Editing a helical minibinder against an ArsR-type protein

The target is a bacterial HTH arsR-type domain-containing protein, or possibly one domain of it, and the binder is an 88-residue minibinder. Nothing here has been measured: the structures and all effects on binding are computed predictions.

Target sequence: MVNYQTAVLDRTFAALADPTRRALLARLDEEEGLTVSELARPFPVSLPAIMKHLDVLSDAGLIERTKTGRTVTCQLKAAPMEQAMNWLARYERYWTEQLDRLAAFLEEDSWQANPASPSSGASKRRRRSSSRPGRSRKK

Starting design: SSSEEAEVLAFILSLMARRKGPLADEARSFMERAERVARLIKEAPDPNVEERVERRFEAMLREAREEGEDAEEAVEPRKEMVFYLLAQ

This is the structural model for those sequences.
């Protein structure tokens, strides 16, 4: 059987890969009971484009639309994101431990002062215990 | 893409951290630790720090997979977590 958590992660990530869809969900998290017209108003895209985004979110189970009379309201459904988080939480001790080990690894290196060369030759800063140079490179 | 996956993960973590429930503390804890690692990488004087961290992280992930169930480990938590760490 396909791993259920893998499938939920894949669908959820695909549906949330678009920044407009993320912004739509964020707004639904902040305000309950928005109509489609109210939800769409602050976005600089056409209503048909918003409707396509809502279709994608609905197909992924991330929203539900409810018609009452002539009005359609949208509601965030958190279950797919909760399921993705449950996968992360199952391994929470592992993630905490590994991130703490990486932090310790990095702190130990900076304790020894630096530095190594950039392209590879000037990887000079961390080759020996030395004071921190003002080398630029990264990030 | 990997950059999109990191943005999605950050979005999910941030949203879950704001909602009330048992997952909020876990989301905040993960975010805080990942942000700490990202800061340490950014402040590191070693110009090769990202490559070294990536190799160390992959080795640690291999160790974890050898101890865990294969199918669930194949969801590639190292890929998403690595990109989250690097996207900060």
């Amino acid at each position: 059987m396909v791993n259920y958590q893998t499938a939920v992660l894949d669908r959820t990530f695909a549906a949330l890969a678009d920044p407009t869809r993320r912004a739509l969900l964020a707004r639904l998290d902040e305000e309950e009971g928005l109509t489609v017209s109210e939800l769409a108003r602050p976005f600089p895209v056409s209503l048909p484009a918003i409707m396509k985004h809502l279709d994608v979110l609905s197909d992924a189970g991330l929203i539900e639309r409810t018609k009452t009379g002539r009005t359609v309201t949208c509601q965030l459904k958190a279950a797919p994101m909760e399921q993705a988080m449950n996968w992360l939480a199952r391994y929470e001790r592992y993630w905490t431990e590994q991130l703490d080990r990486l932090a310790a690894f990095l702190e130990e290196d900076s304790w020894q002062a630096n530095p190594a060369s950039p392209s590879s030759g000037a990887s000079k800063r961390r080759r020996r215990s030395s004071s921190r140079p003002g080398r630029s490179r990264k990030k | 893409s990997s950059s999109e996956e990191a943005e999605v993960l950050a979005f999910i973590l941030s949203l879950m951290a704001r909602r009330k429930g048992p997952l909020a503390d876990e989301a905040r804890s993960f975010m805080e630790r990942a942000e700490r690692v990202a800061r340490l990488i950014k402040e590191a004087p070693d110009p090769n720090v990202e490559e070294r961290v990536e190799r160390r992280f992959e080795a640690m992930l291999r160790e974890a997979r050898e101890e865990g169930e294969d199918a669930e480990e194949a969801v590639e938590p190292r890929k998403e977590m690595v990109f989250y760490l690097l996207a900060q």

The starting design has four helices. Helix 1 lays V8, F11, I12 and M16 across a hydrophobic surface that includes the target's F13, L16, M81 and M85, while binder E7 pairs with target R22. Helices 2 and 3 follow the target helix running from Y94 to S110, where the binder's R33, R36 and R52 form salt bridges with target D100, E107 and D109. Helix 4 rests V75 against target W87. Each variant is built on the running best, which at first is this design.

1. V8A+F11I+F30P+L40Y is predicted to bind far more weakly than the starting design. The original side chains all touch the target, with binder F30 against target L88, W95 and L99, and binder L40 against target A103, L106 and E107. The variant cannot be placed reliably, so its contacts are unknown. A proline inside helix 2 is a plausible cause, since it interrupts backbone hydrogen bonding, but the edits cannot be separated.

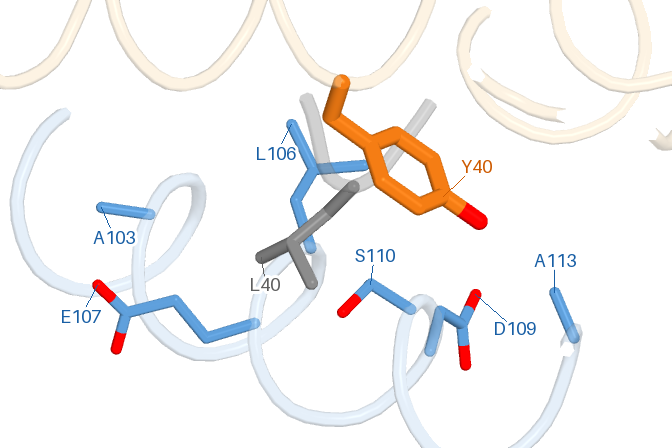
L40Y, with the old side chain in gray, the new one in orange and target residues, including A103, L106 and E107, in blue. Only one of the repeated predictions is pictured each time, with dashes for its possible hydrogen bonds; only those that persist from model to model count as bonds in the text.

2. With L9D+F11Q+R18K+E80V, predicted affinity is far lower. In the running best, binder L9 lies against target F13, and binder F11 against target L16, R22 and L25. No dependable binding position emerges for the variant. Putting charged and polar groups on this largely oily surface probably costs something, though the other edits may contribute.

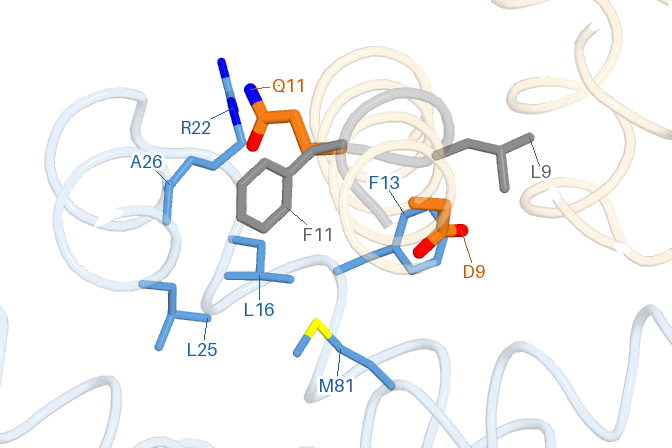
F11Q and L9D near target F13, L16, R22 and L25, with the variant overlaid on the earlier design's pose.

3. E5Q+L15V+E43D+L61H leaves the modelled interaction about the same, and the starting design stays. The shorter binder V15 keeps target M81 but no longer reaches target D29, and binder H61 gives up the leucine's contacts with target Y94 and W95. These losses seem tolerable, or are offset by gains such as binder I12 meeting target A84.

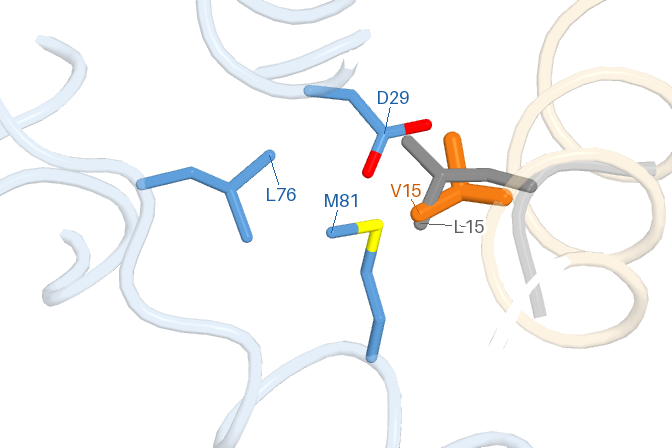
L15V beside target D29, L76 and M81.

4. F11V makes little difference to predicted affinity and is not kept. Valine still touches target R22 but loses target L16 and L25. The binder shifts, bringing its E4 to target A17 and its L9 to target L88, which may compensate. An aromatic ring appears to be optional here.

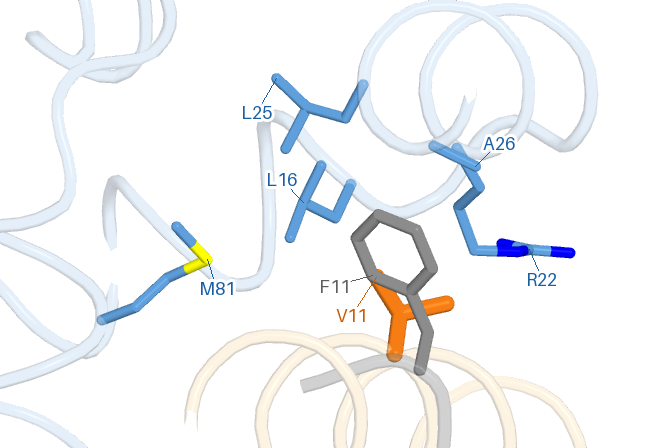
F11V among target L16, R22, L25, A26 and M81.

5. I12L+E67M+E73R+A74I is predicted to bind more tightly and becomes the running best. Binder positions 67 and 74 previously had no stable contact; now M67 meets target Y91 and Y94, and I74 meets target W87, Y91 and W95. Where binder E73 only grazed target Y91, R73 pairs with target D10 and leans on target W87. The pose shifts, and binder L12 keeps target F13 and M81 while losing L16 and M85. Covering the aromatic patch with hydrophobic side chains is a likely source of the gain, although no single edit can take the credit.

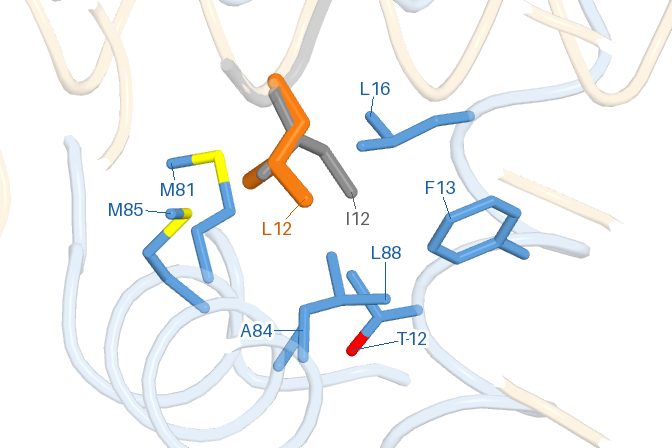
I12L with target F13, L16, M81 and M85 among its neighbors.

6. Adding A59P to the new running best leaves predicted binding essentially unchanged. Neither alanine nor proline makes a lasting target contact from this spot in helix 3. Binder M16 slips off target M81 at no apparent cost, and the edit is set aside.

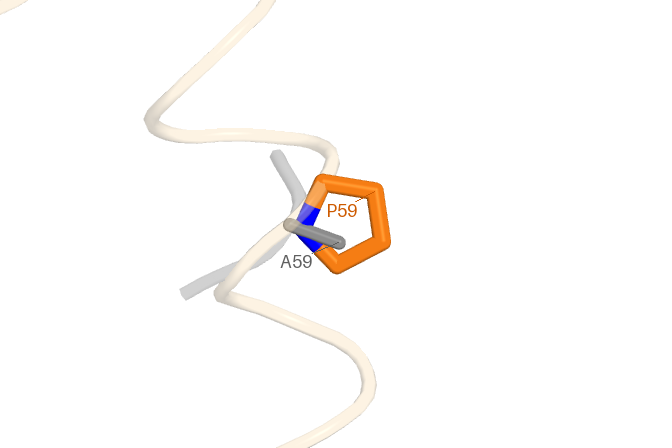
A59P, with the old binder overlaid on the new pose and no target residue near enough to draw.

7. N48W is expected to bind about as well as the running best and is not retained. This binder loop position has no consistent partner before or after, so the large ring apparently has nothing to grip. Elsewhere, binder R78 gains a salt bridge with target E92, while binder I74 loses target W95.

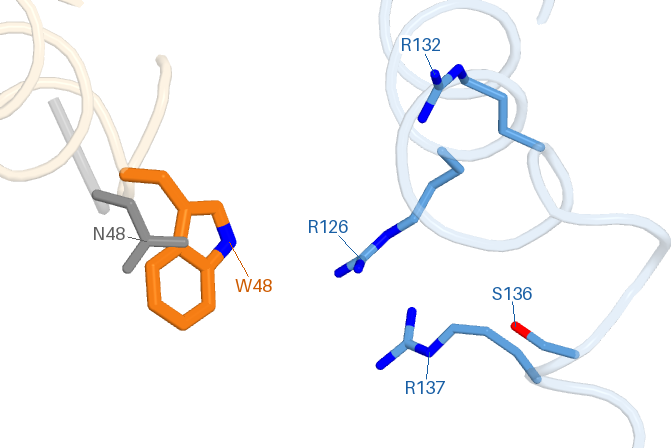
N48W with target R126, R132, S136 and R137.

8. A27S has no clear effect on the modelled interaction, so the running best stands. The alanine in helix 2 only brushes target M85, and serine has no regular contact. There is probably little to lose by making such a marginal contact polar.

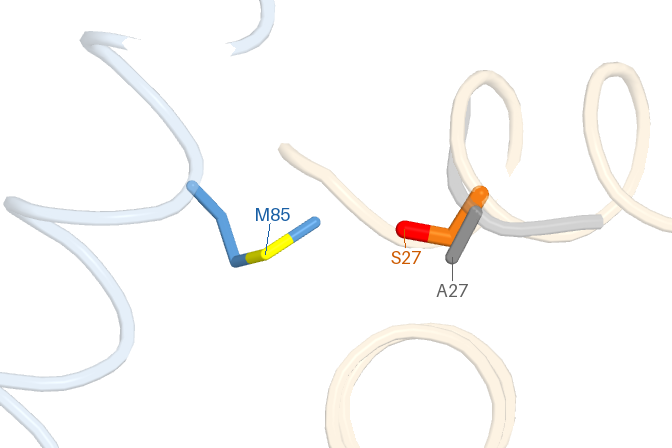
A27S next to target M85.

9. R33K is predicted to impair binding. Like arginine, the lysine in helix 2 lies against target T96 and L99 and forms a salt bridge with target D100, so the contacts do not explain the drop. Arginine's broad, flat charged group may simply suit the site better than lysine's compact amine.

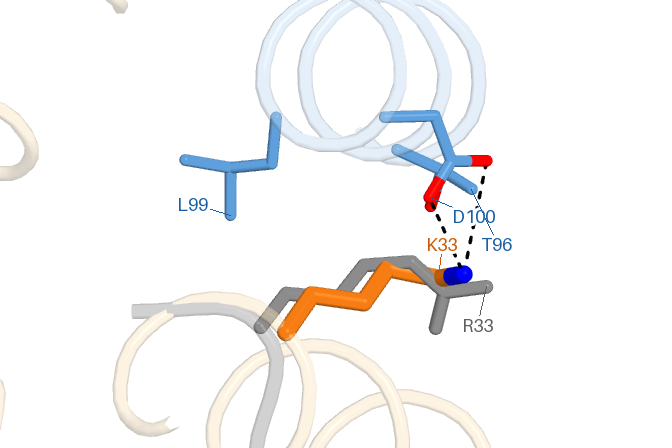
R33K facing target T96, L99 and D100.

10. With E7I, the modelled interaction gets weaker. The glutamate in helix 1 forms a salt bridge with target R22, whereas isoleucine hardly reaches that residue. The missing charge pair is the likeliest reason, since a hydrocarbon side chain offers nothing to arginine's positive charge.

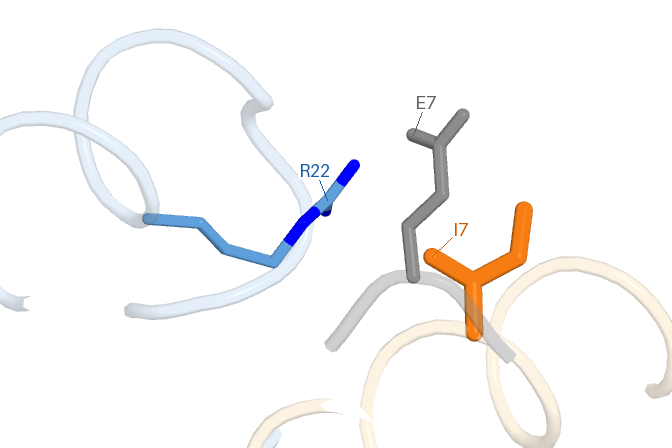
E7I beside target R22.

11. F11R+N48T+R56F+I74A is expected to be a much weaker binder. Binder R11 loses target L16 and L25 and sits against target R22, which carries the same charge. Binder A74 no longer reaches target W95, and binder F56 trades target F105 for Q98. Since valine is tolerated at position 11, the new charge is more suspect than the missing ring, but thinner coverage of the aromatic patch could also matter.

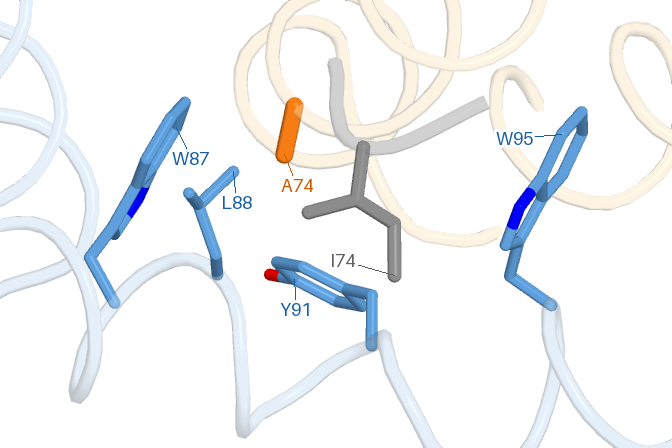
I74A with target W87, L88, Y91 and W95.

12. R55E leaves predicted affinity about level and is not carried forward. Neither side chain engages the target from this helix 3 position, which probably explains why even a charge reversal passes quietly.

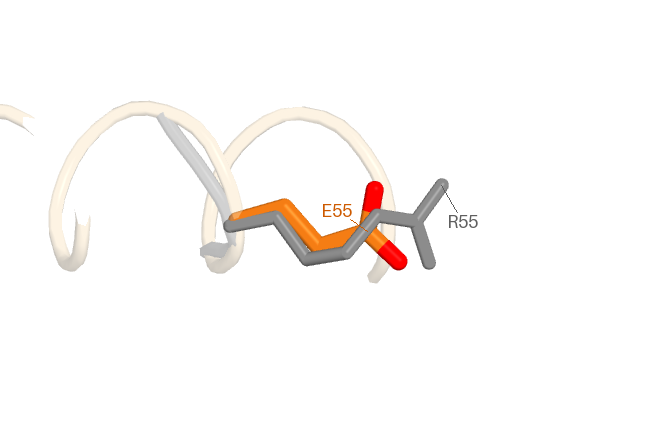
R55E, with the old binder superimposed on the new pose and no target residue within drawing range.

13. L15A is predicted to bind about as tightly as the running best, which keeps its leucine. That side chain rests on target D29 and M81, while alanine only skims them. Together with the valine in variant 3, this suggests that bulk at binder position 15 adds little.

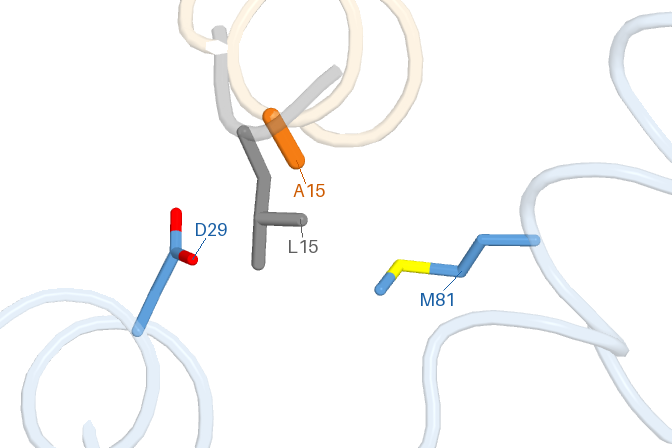
L15A near target D29 and M81.

14. With V75G, the modelled interaction gets much stronger, making this the running best. Valine in helix 4 presses against target W95, and glycine scarcely touches it. Its neighbors rearrange: binder L61 now meets target W95, binder A64 meets target Y94, and binder D70 moves from target W87 to R90. Removing the branched side chain may let helices 3 and 4 settle around the aromatic patch, outweighing glycine's usual cost in a helix.

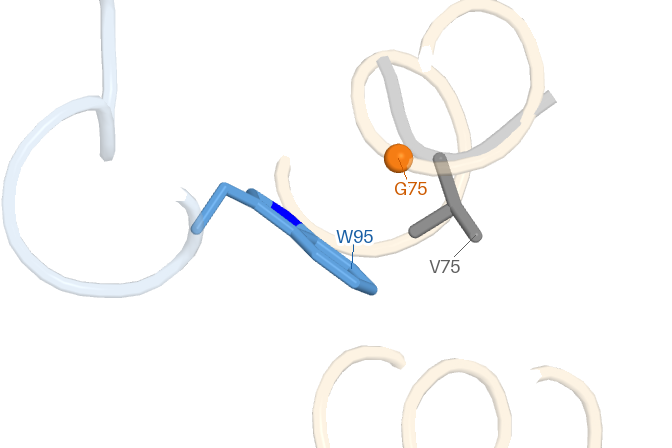
V75G beside target W95.

15. For R33K+R52Q+M60F+E63R, predicted affinity is far lower than for the new running best. Binder Q52 stays on target F105 but loses the salt bridge to target D109. Binder F60 and R63 both lie against target Y94, but the backbone hydrogen bond between position 60 and that tyrosine is gone. R33K keeps its salt bridge, yet is already unfavorable alone, so several edits may share the cost.

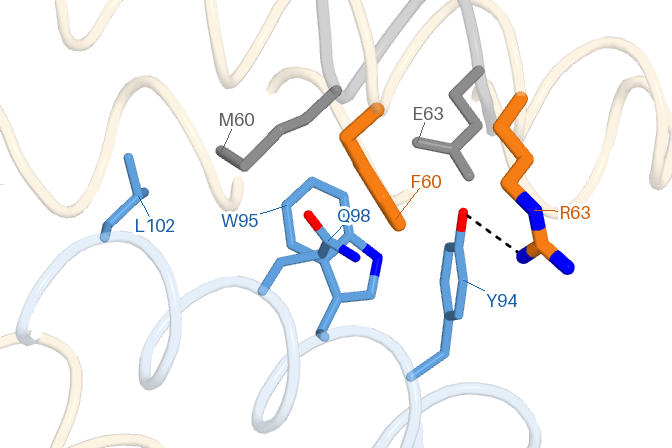
M60F and E63R with target Y94, W95, Q98 and L102.

16. E43V is predicted neither to improve nor to impair binding appreciably, and is left out. This helix 2 position has no persistent target contact with either side chain. Binder I74 picks up target L88, with no evident benefit.

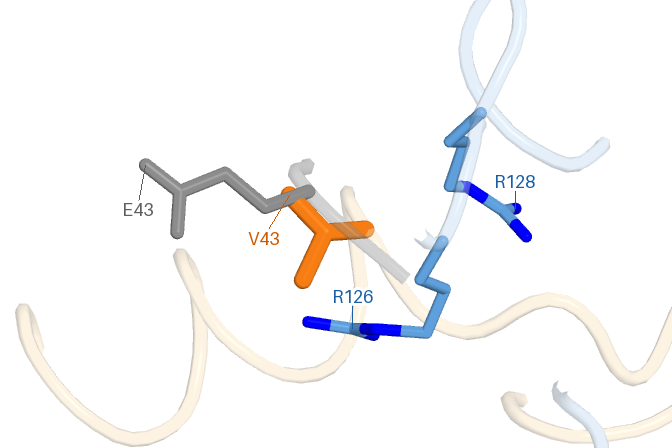
E43V with target R126 and R128.

The best design overall is variant 14, which carries I12L+E67M+E73R+A74I+V75G and is predicted to bind far more tightly than the start, with a confidently modelled interface.

Final design: SSSEEAEVLAFLLSLMARRKGPLADEARSFMERAERVARLIKEAPDPNVEERVERRFEAMLREAREMGEDAERIGEPRKEMVFYLLAQ

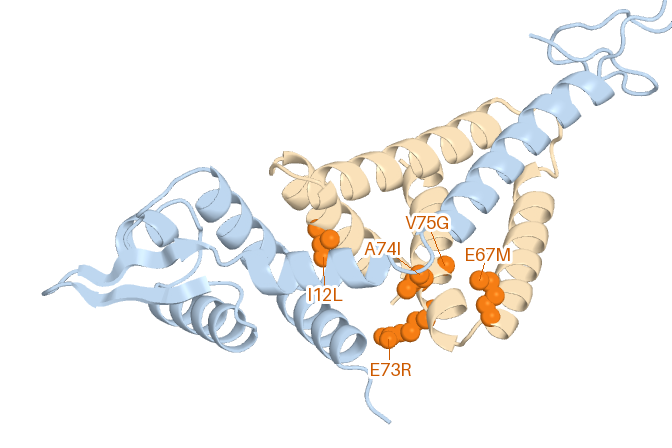
The whole final complex, with the target in pale blue, the binder in pale orange and side chains that differ from the start as orange spheres.

The predictions favor a binder that fits closely around the target's aromatic patch of W87, Y91, Y94 and W95. That means hydrophobic side chains such as the binder's M67 and I74, which arrive as part of a group, alongside M60 and L61. It also means leaving room at binder position 75, where glycine brings the only gain traceable to a single edit.

Along helix 1, binder V8, L9, F11 and M16 cover the target surface around F13, L16, M81 and M85. Nonpolar character seems to count for more than size here, as smaller hydrophobic residues are tolerated at binder positions 11 and 15.

Among the charged positions, the predictions favor binder E7 opposite target R22, and arginine over lysine at binder position 33, opposite target D100. Binder R36 and R52 also pair with target E107 and D109, though neither is tested alone. Polar or charged residues at binder positions 9 and 11, and proline at 30, look best avoided, although that evidence comes from combined edits. Single edits away from the interface, at binder positions 43, 48, 55 and 59, leave predicted binding about where it is.